User: The target is a PinR site-specific recombinase, a homolog of the DNA invertase Pin. How does the starting design sit against it?

Target sequence: MAVYGYTRVSTEDQVEGTSLDDQARRVIGAAMSHGLELTHTYREEGVSGGVSLFNRPEGCKLAFLREGDTVIVSKLDRMFRDARDALNVIDDWSELGVRLIIADFGDVMDKANPFARFMIEILAVFSGEERRRIKERTLAGRRAKKESGGHLGGHPPFGYRKIGSGRGARLVPDLEQQDAITTIKVARLKGFSYRDIQKIVEKRHGLGVSHVTIRRVVMGETQNVDA

Starting binder: EELLDELLDEDLDEIIKLFKSRLKDFKDFDKLMGKLFSEMVKMYGFDGDFNDDEFIKLLIAFMIRDFVGDDDDFWEEFR

Advisor: The design is a 79-residue helical minibinder, and the prediction cannot place it on the target with confidence. Every structure and outcome here is a model's estimate, with no laboratory measurement behind it.

User: The first trial makes the swaps I60W and F67Y in the binder's third helix. What happens?

Advisor: It ranks lower than the start, which remains the incumbent. Both side chains grow and gain a polar group, but neither design has a dependable pose, so contacts cannot explain the difference.

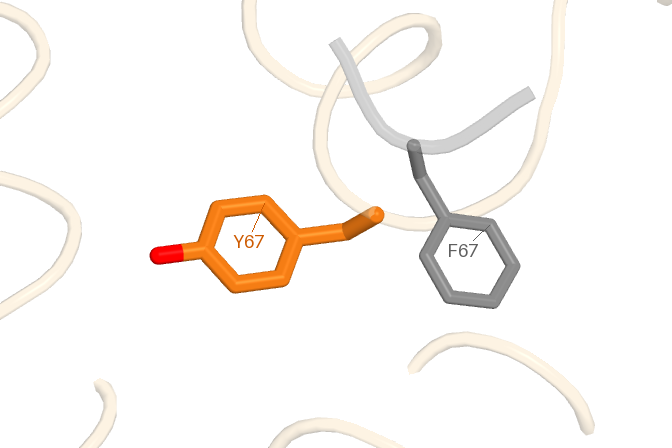
F67Y, with the old binder overlaid on the new pose, the old side chain gray and the new one orange; target residues would be blue, but none is near enough to draw. Dashes in these pictures mark polar contacts in a single prediction; the description keeps to bonds found in a majority of the models.

User: What about V68I, in the same helix?

Advisor: Predicted binding is much stronger, and this becomes the incumbent. A clear pose emerges, with binder Ile68 resting against target Leu76 and Met119 and hydrogen bonding, backbone to backbone, with Leu76 and Asp77. Isoleucine keeps valine's branching and adds a carbon, which may fill this hydrophobic site better.

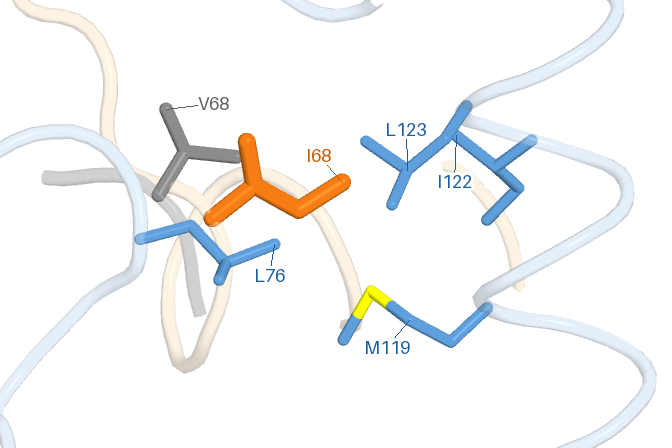
V68I beside target Leu76, Met119, Ile122 and Leu123.

User: And F26H in a loop, with L59K, R65N and I68V in the third helix?

Advisor: The combination ranks far lower and is dropped. In the incumbent, binder Phe26 touches target Arg117, binder Leu59 meets target Phe118, and binder Arg65 has a backbone hydrogen bond to target Lys75. The variant has no reliable placement. Putting a charge beside Phe118 or shortening Ile68 could each contribute, but the swaps cannot be separated.

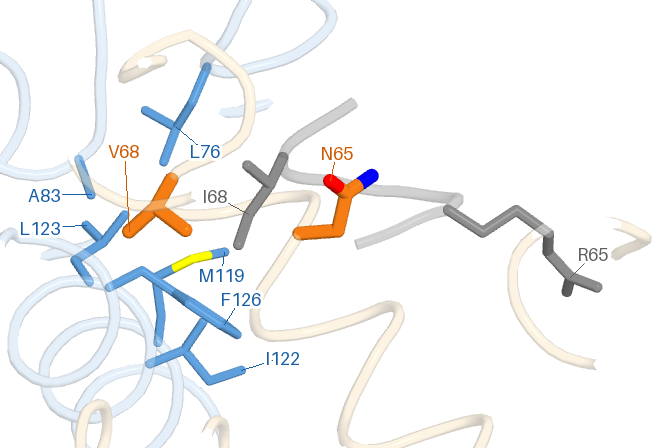
I68V and R65N overlaid on the earlier pose, near target Leu76, Met119, Ile122 and Phe126.

User: How does L36F, in the second helix, fare?

Advisor: Predicted affinity is lower, so leucine stays. Binder Leu36 nestles against target Pro114, Phe115 and Phe118, whereas phenylalanine finds no lasting contact. The pose shifts and the first helix changes partners, with binder Phe19 leaving target Glu121 and Ile122. The larger, rigid ring may fit this spot poorly.

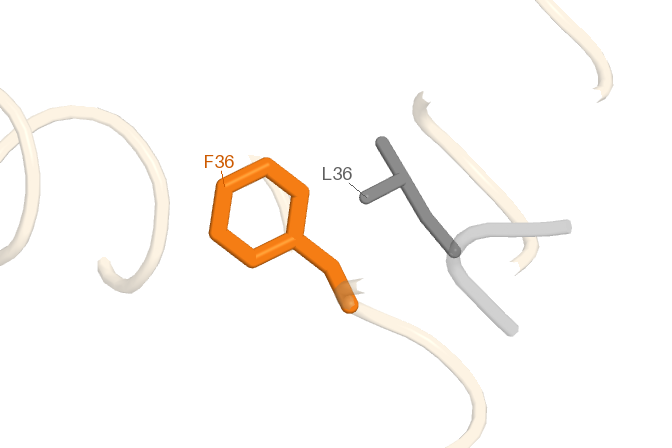
L36F, with the old binder overlaid on the new pose and no target residue near enough to draw.

User: What comes of S21K in the first helix, D66K in the third, and the loop swaps G48E and F78L?

Advisor: They are predicted to improve binding, and all four carry forward. Binder positions 21 and 48 have no persistent contact before or after. Position 66 grazes target Arg26 and Lys75 either way, but trades Ser74 for Asp104, whose charge complements lysine. Binder Leu78 keeps phenylalanine's contact with target Arg131 and gives up Phe126, while a shift in pose brings binder Ile64 onto target Ile122 and Phe126. That new packing may help, though no single swap can be credited.

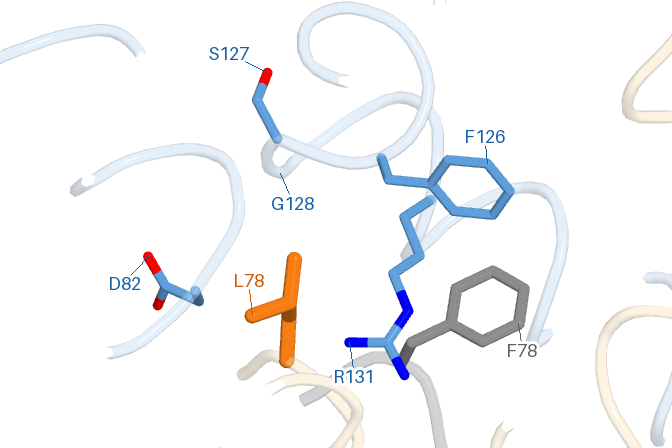
F78L near target Phe126 and Arg131, with the old binder overlaid on the new pose.

User: What do E10Q and F19Y do in the first helix?

Advisor: Predicted binding is far weaker, and neither is kept. Binder Glu10 only brushes target Thr138, Arg142 and Gly154, while binder Phe19 lies against target Phe118, Glu121 and Ile122. Afterward the pose is uncertain. Burying tyrosine's hydroxyl on that largely nonpolar surface could be costly, although the lost charge may matter too.

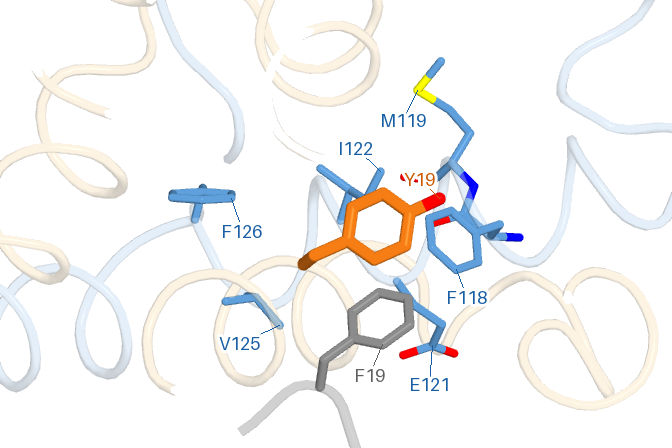
F19Y overlaid on the earlier pose, near target Phe118, Glu121 and Ile122.

User: Take R22K in the first helix, K35V and L36V in the second, and I68V in the third.

Advisor: This ranks far below the incumbent and is set aside. Binder Lys22 preserves arginine's salt bridge with target Glu121, and binder Val68 keeps isoleucine's partners. However, binder position 35 loses target Pro114, and position 36 retains only target Phe115. As the pose shifts, binder Ile60 also leaves target Phe118. Smaller side chains plausibly loosen the packing, even where their partners stay the same.

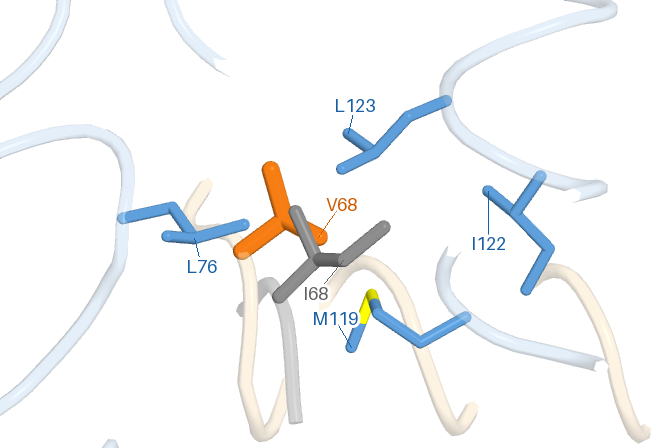
I68V beside target Leu76, Met119, Ile122 and Leu123.

User: How about I68N, paired with D73W in the loop after the third helix?

Advisor: The pair is predicted to impair binding severely, so the incumbent holds. Binder Asp73 hydrogen bonds to target Ser48 and touches Gly49, but the variant has no trustworthy pose. Tryptophan replaces that small acid with a bulky ring, and asparagine offers a polar amide to target Leu76 and Met119. Either mismatch might be responsible.

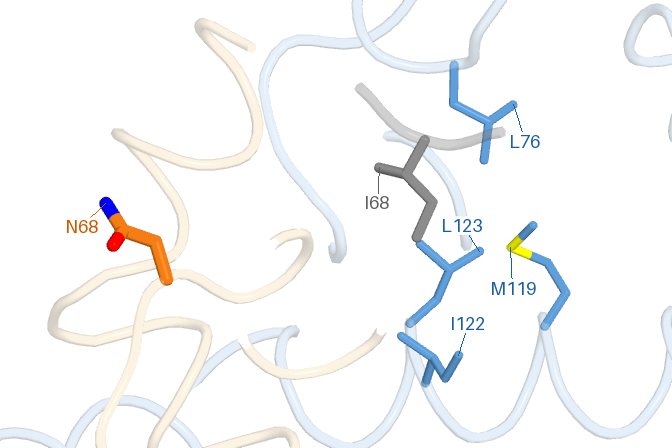
I68N overlaid on the earlier pose, near target Leu76, Met119 and Leu123.

User: And E6L, E10M and D11Q in the first helix, with the loop swap F74M?

Advisor: Predicted affinity is much lower, and all are discarded. Binder Glu6 has no stable contact and Glu10 only marginal ones, but binder Asp11 touches target Ile134 and hydrogen bonds to Thr138. Binder Phe74 spreads across target Asp77 and the loop from Phe80 toward Ala83. The variant cannot be placed reliably, perhaps because flexible methionine poorly replaces a flat ring, or because several negative charges disappear.

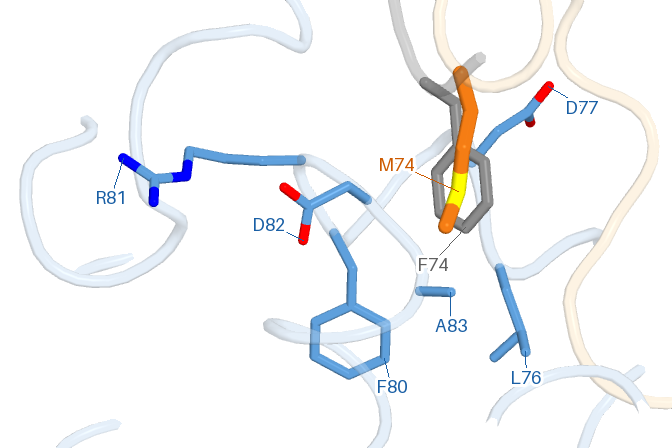
F74M overlaid on the earlier pose, near target Asp77, Phe80, Arg81, Asp82 and Ala83.

User: What follows from E2Q and E14R in the first helix, plus I64L and F67Y in the third?

Advisor: The variant ranks much lower and is not adopted. Its pose is unresolved. Binder Glu2 has no regular partner, but E14R turns a salt bridge with target Arg137 into potential repulsion. I64L reshapes the side chain against target Ile122 and Phe126, and F67Y adds a hydroxyl to a ring lying against target Ile102, Asp104, Phe105 and Met119. Any of these could contribute.

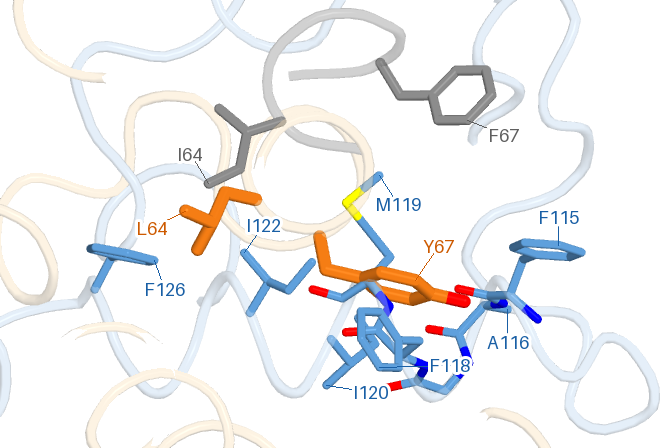
F67Y and I64L overlaid on the earlier pose, near target Phe115, Met119, Ile122 and Phe126.

User: What does the loop swap W75D do alone?

Advisor: It weakens predicted binding greatly, so tryptophan remains. Binder Trp75 leans on target Phe126 and has a backbone hydrogen bond to Arg131. With aspartate the binder adopts another pose, hydrogen bonding to the backbones of target Arg81 and Ala83 while sitting near the like-charged Asp82. Those bonds apparently cannot offset the lost aromatic packing and the repulsion.

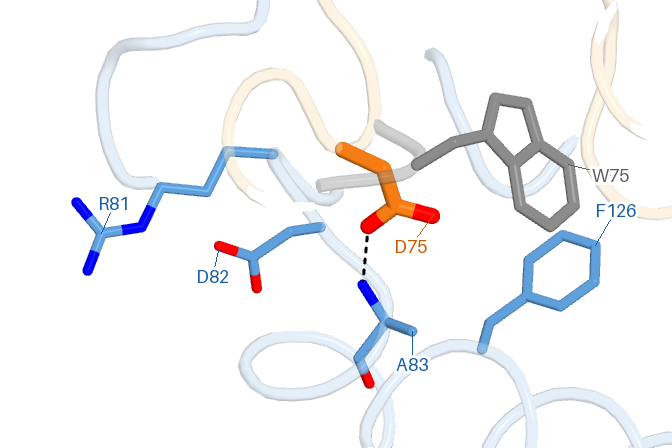
W75D near target Arg81, Asp82, Ala83 and Phe126, with the old binder overlaid on the new pose.

User: And E6Q in the first helix with F67K in the third?

Advisor: Predicted binding is much weaker, leaving the incumbent unchanged. No convincing pose remains. Binder Glu6 has no consistent contact, so F67K is the likelier cause: it offers a charged chain where the ring meets target Ile102, Phe105 and Met119. The trial does not isolate it, though.

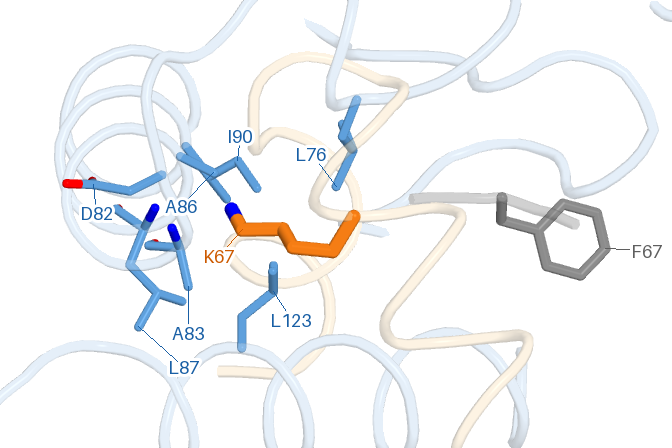
F67K overlaid on the earlier pose, near target Leu76, Ala83, Leu87 and Leu123.

User: How do R22Y in the first helix and M63F in the third compare?

Advisor: Together they rank far higher and form the new incumbent. Binder Tyr22 exchanges arginine's salt bridge to target Glu121 for a hydrogen bond, and lies against Arg117 and Phe118. Binder Phe63 keeps methionine's contacts with target Phe105, Phe115, Phe118 and Met119, but loses Ile122. The pose shifts, moving binder Glu14 from target Arg137 to Val125. Rings seem well suited to this phenylalanine-rich surface, although their separate shares are unknown.

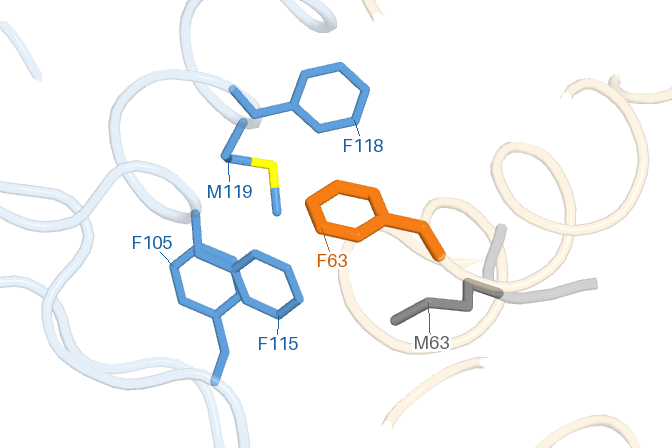
M63F near target Phe105, Phe115, Phe118 and Met119, with the old binder overlaid on the new pose.

User: What about D70G, in the loop after the third helix?

Advisor: It ranks far lower, so aspartate stays. Glycine keeps the backbone hydrogen bond to target Asp77 and even removes a like-charge pairing with it, so local contacts do not explain the drop. Elsewhere, binder Asp52 loses its hydrogen bond to target Thr183, and binder Arg79 leaves target Asp82. Glycine may make the loop too flexible.

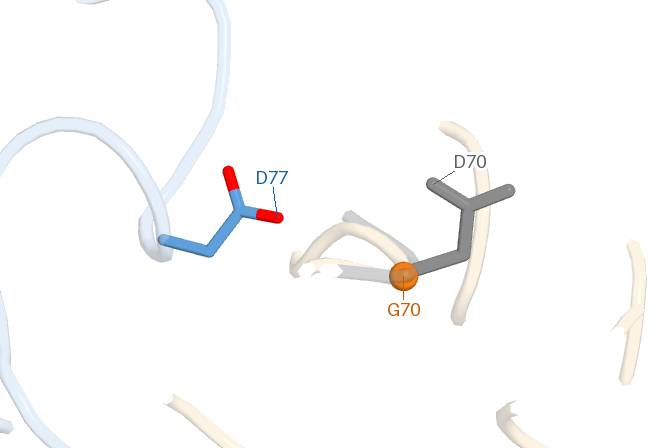
D70G beside target Asp77, with the old binder overlaid on the new pose.

User: And K20V with L23M, both in the first helix?

Advisor: These are predicted to impair binding and are not retained. Binder Lys20 reaches target Thr182, whereas valine makes no lasting contact. Binder Leu23 touches target Lys185 and has a backbone hydrogen bond to it, while methionine meets Leu189 instead. The pair probably loosens the hold on this target helix.

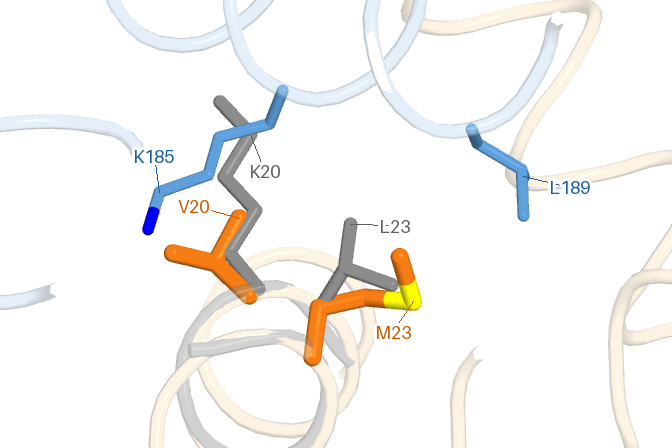
L23M and K20V near target Lys185 and Leu189, with the old binder overlaid on the new pose.

User: What happens with the binder loop swap E77F?

Advisor: Predicted affinity is far lower, and glutamate is kept. Binder Glu77 has no steady partner, while phenylalanine settles against target residues including Leu76, Phe80, Ala83 and Leu123. But the pose shifts, and binder Lys20 and Leu23 lose target Thr182 and Lys185. The ring seems to gain local packing at the expense of the wider fit.

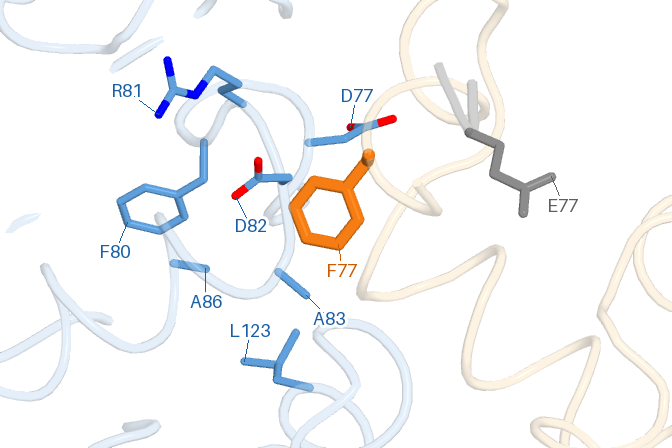
E77F near target Phe80, Ala83, Ala86 and Leu123, with the old binder overlaid on the new pose.

User: And D11S, Y22F and D25S in the first helix, with F63M in the third?

Advisor: This ranks far below the incumbent and is dropped. Binder Asp11 lies against target Val125 and Phe126, and binder Asp25 just grazes target Asn224. The variant has no dependable pose. It removes the hydroxyl that Tyr22 can offer target Glu121, along with the Phe63 ring, so both are plausible causes without either being singled out.

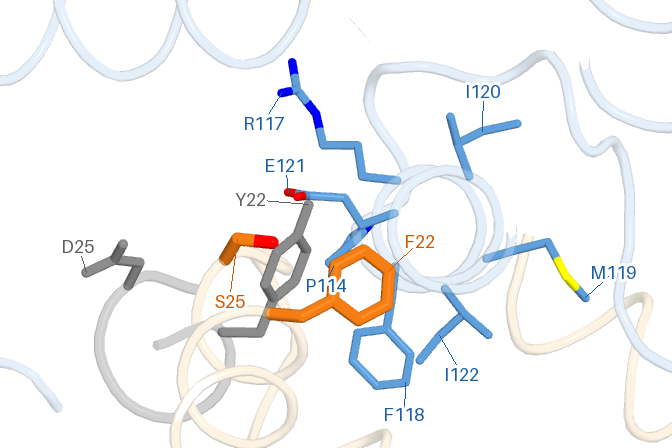
Y22F and D25S overlaid on the earlier pose, near target Arg117, Phe118 and Glu121.

User: Which design is best overall?

Advisor: The one carrying S21K, R22Y, G48E, M63F, D66K, V68I and F78L. It ranks far above the start and has a confidently predicted interface.

Its sequence: EELLDELLDEDLDEIIKLFKKYLKDFKDFDKLMGKLFSEMVKMYGFDEDFNDDEFIKLLIAFFIRKFIGDDDDFWEELR

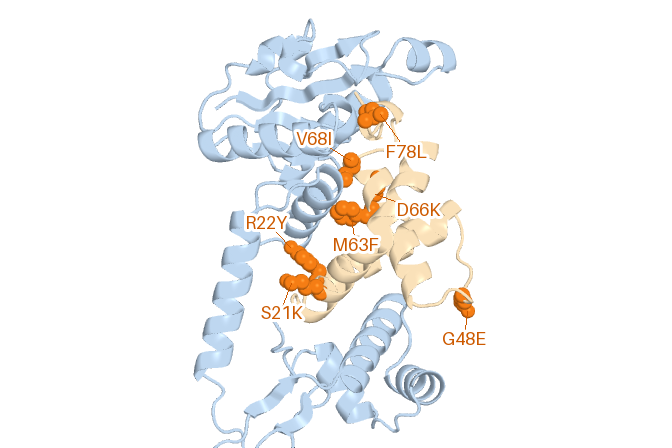
The final complex, with the target pale blue, the binder pale orange and side chains that differ from the start as orange spheres.

User: What does this target want from a binder?

Advisor: The predictions favor well-fitted hydrophobic side chains along the target helix from Pro114 to Phe126 and against neighboring Leu76, Ile102 and Phe105. On the binder, that means isoleucine at 64 and 68, phenylalanine at 19, 29, 63 and 67, and tyrosine at 22, which also hydrogen bonds to target Glu121. In the binder's tail, Phe74 covers the target loop around Phe80, and Trp75 meets target Phe126. Binder Phe37, Phe55 and Leu59 cover a further patch around target Leu189.

Polar contacts complete the modelled fit: binder Asp52 with target Thr183 and Arg204, binder Lys66 with target Asp104, binder Asp71 with target Arg8 and Arg78, and backbone bonds from binder positions 67 and 68 to target Leu76.

Single swaps argue most directly against valine at 68, glycine at 70, aspartate at 75, and phenylalanine at 36 or 77. Combined swaps also suggest avoiding hydroxyls or charges at 19 and 67. The predictions favor added bulk only where it suits the whole pose.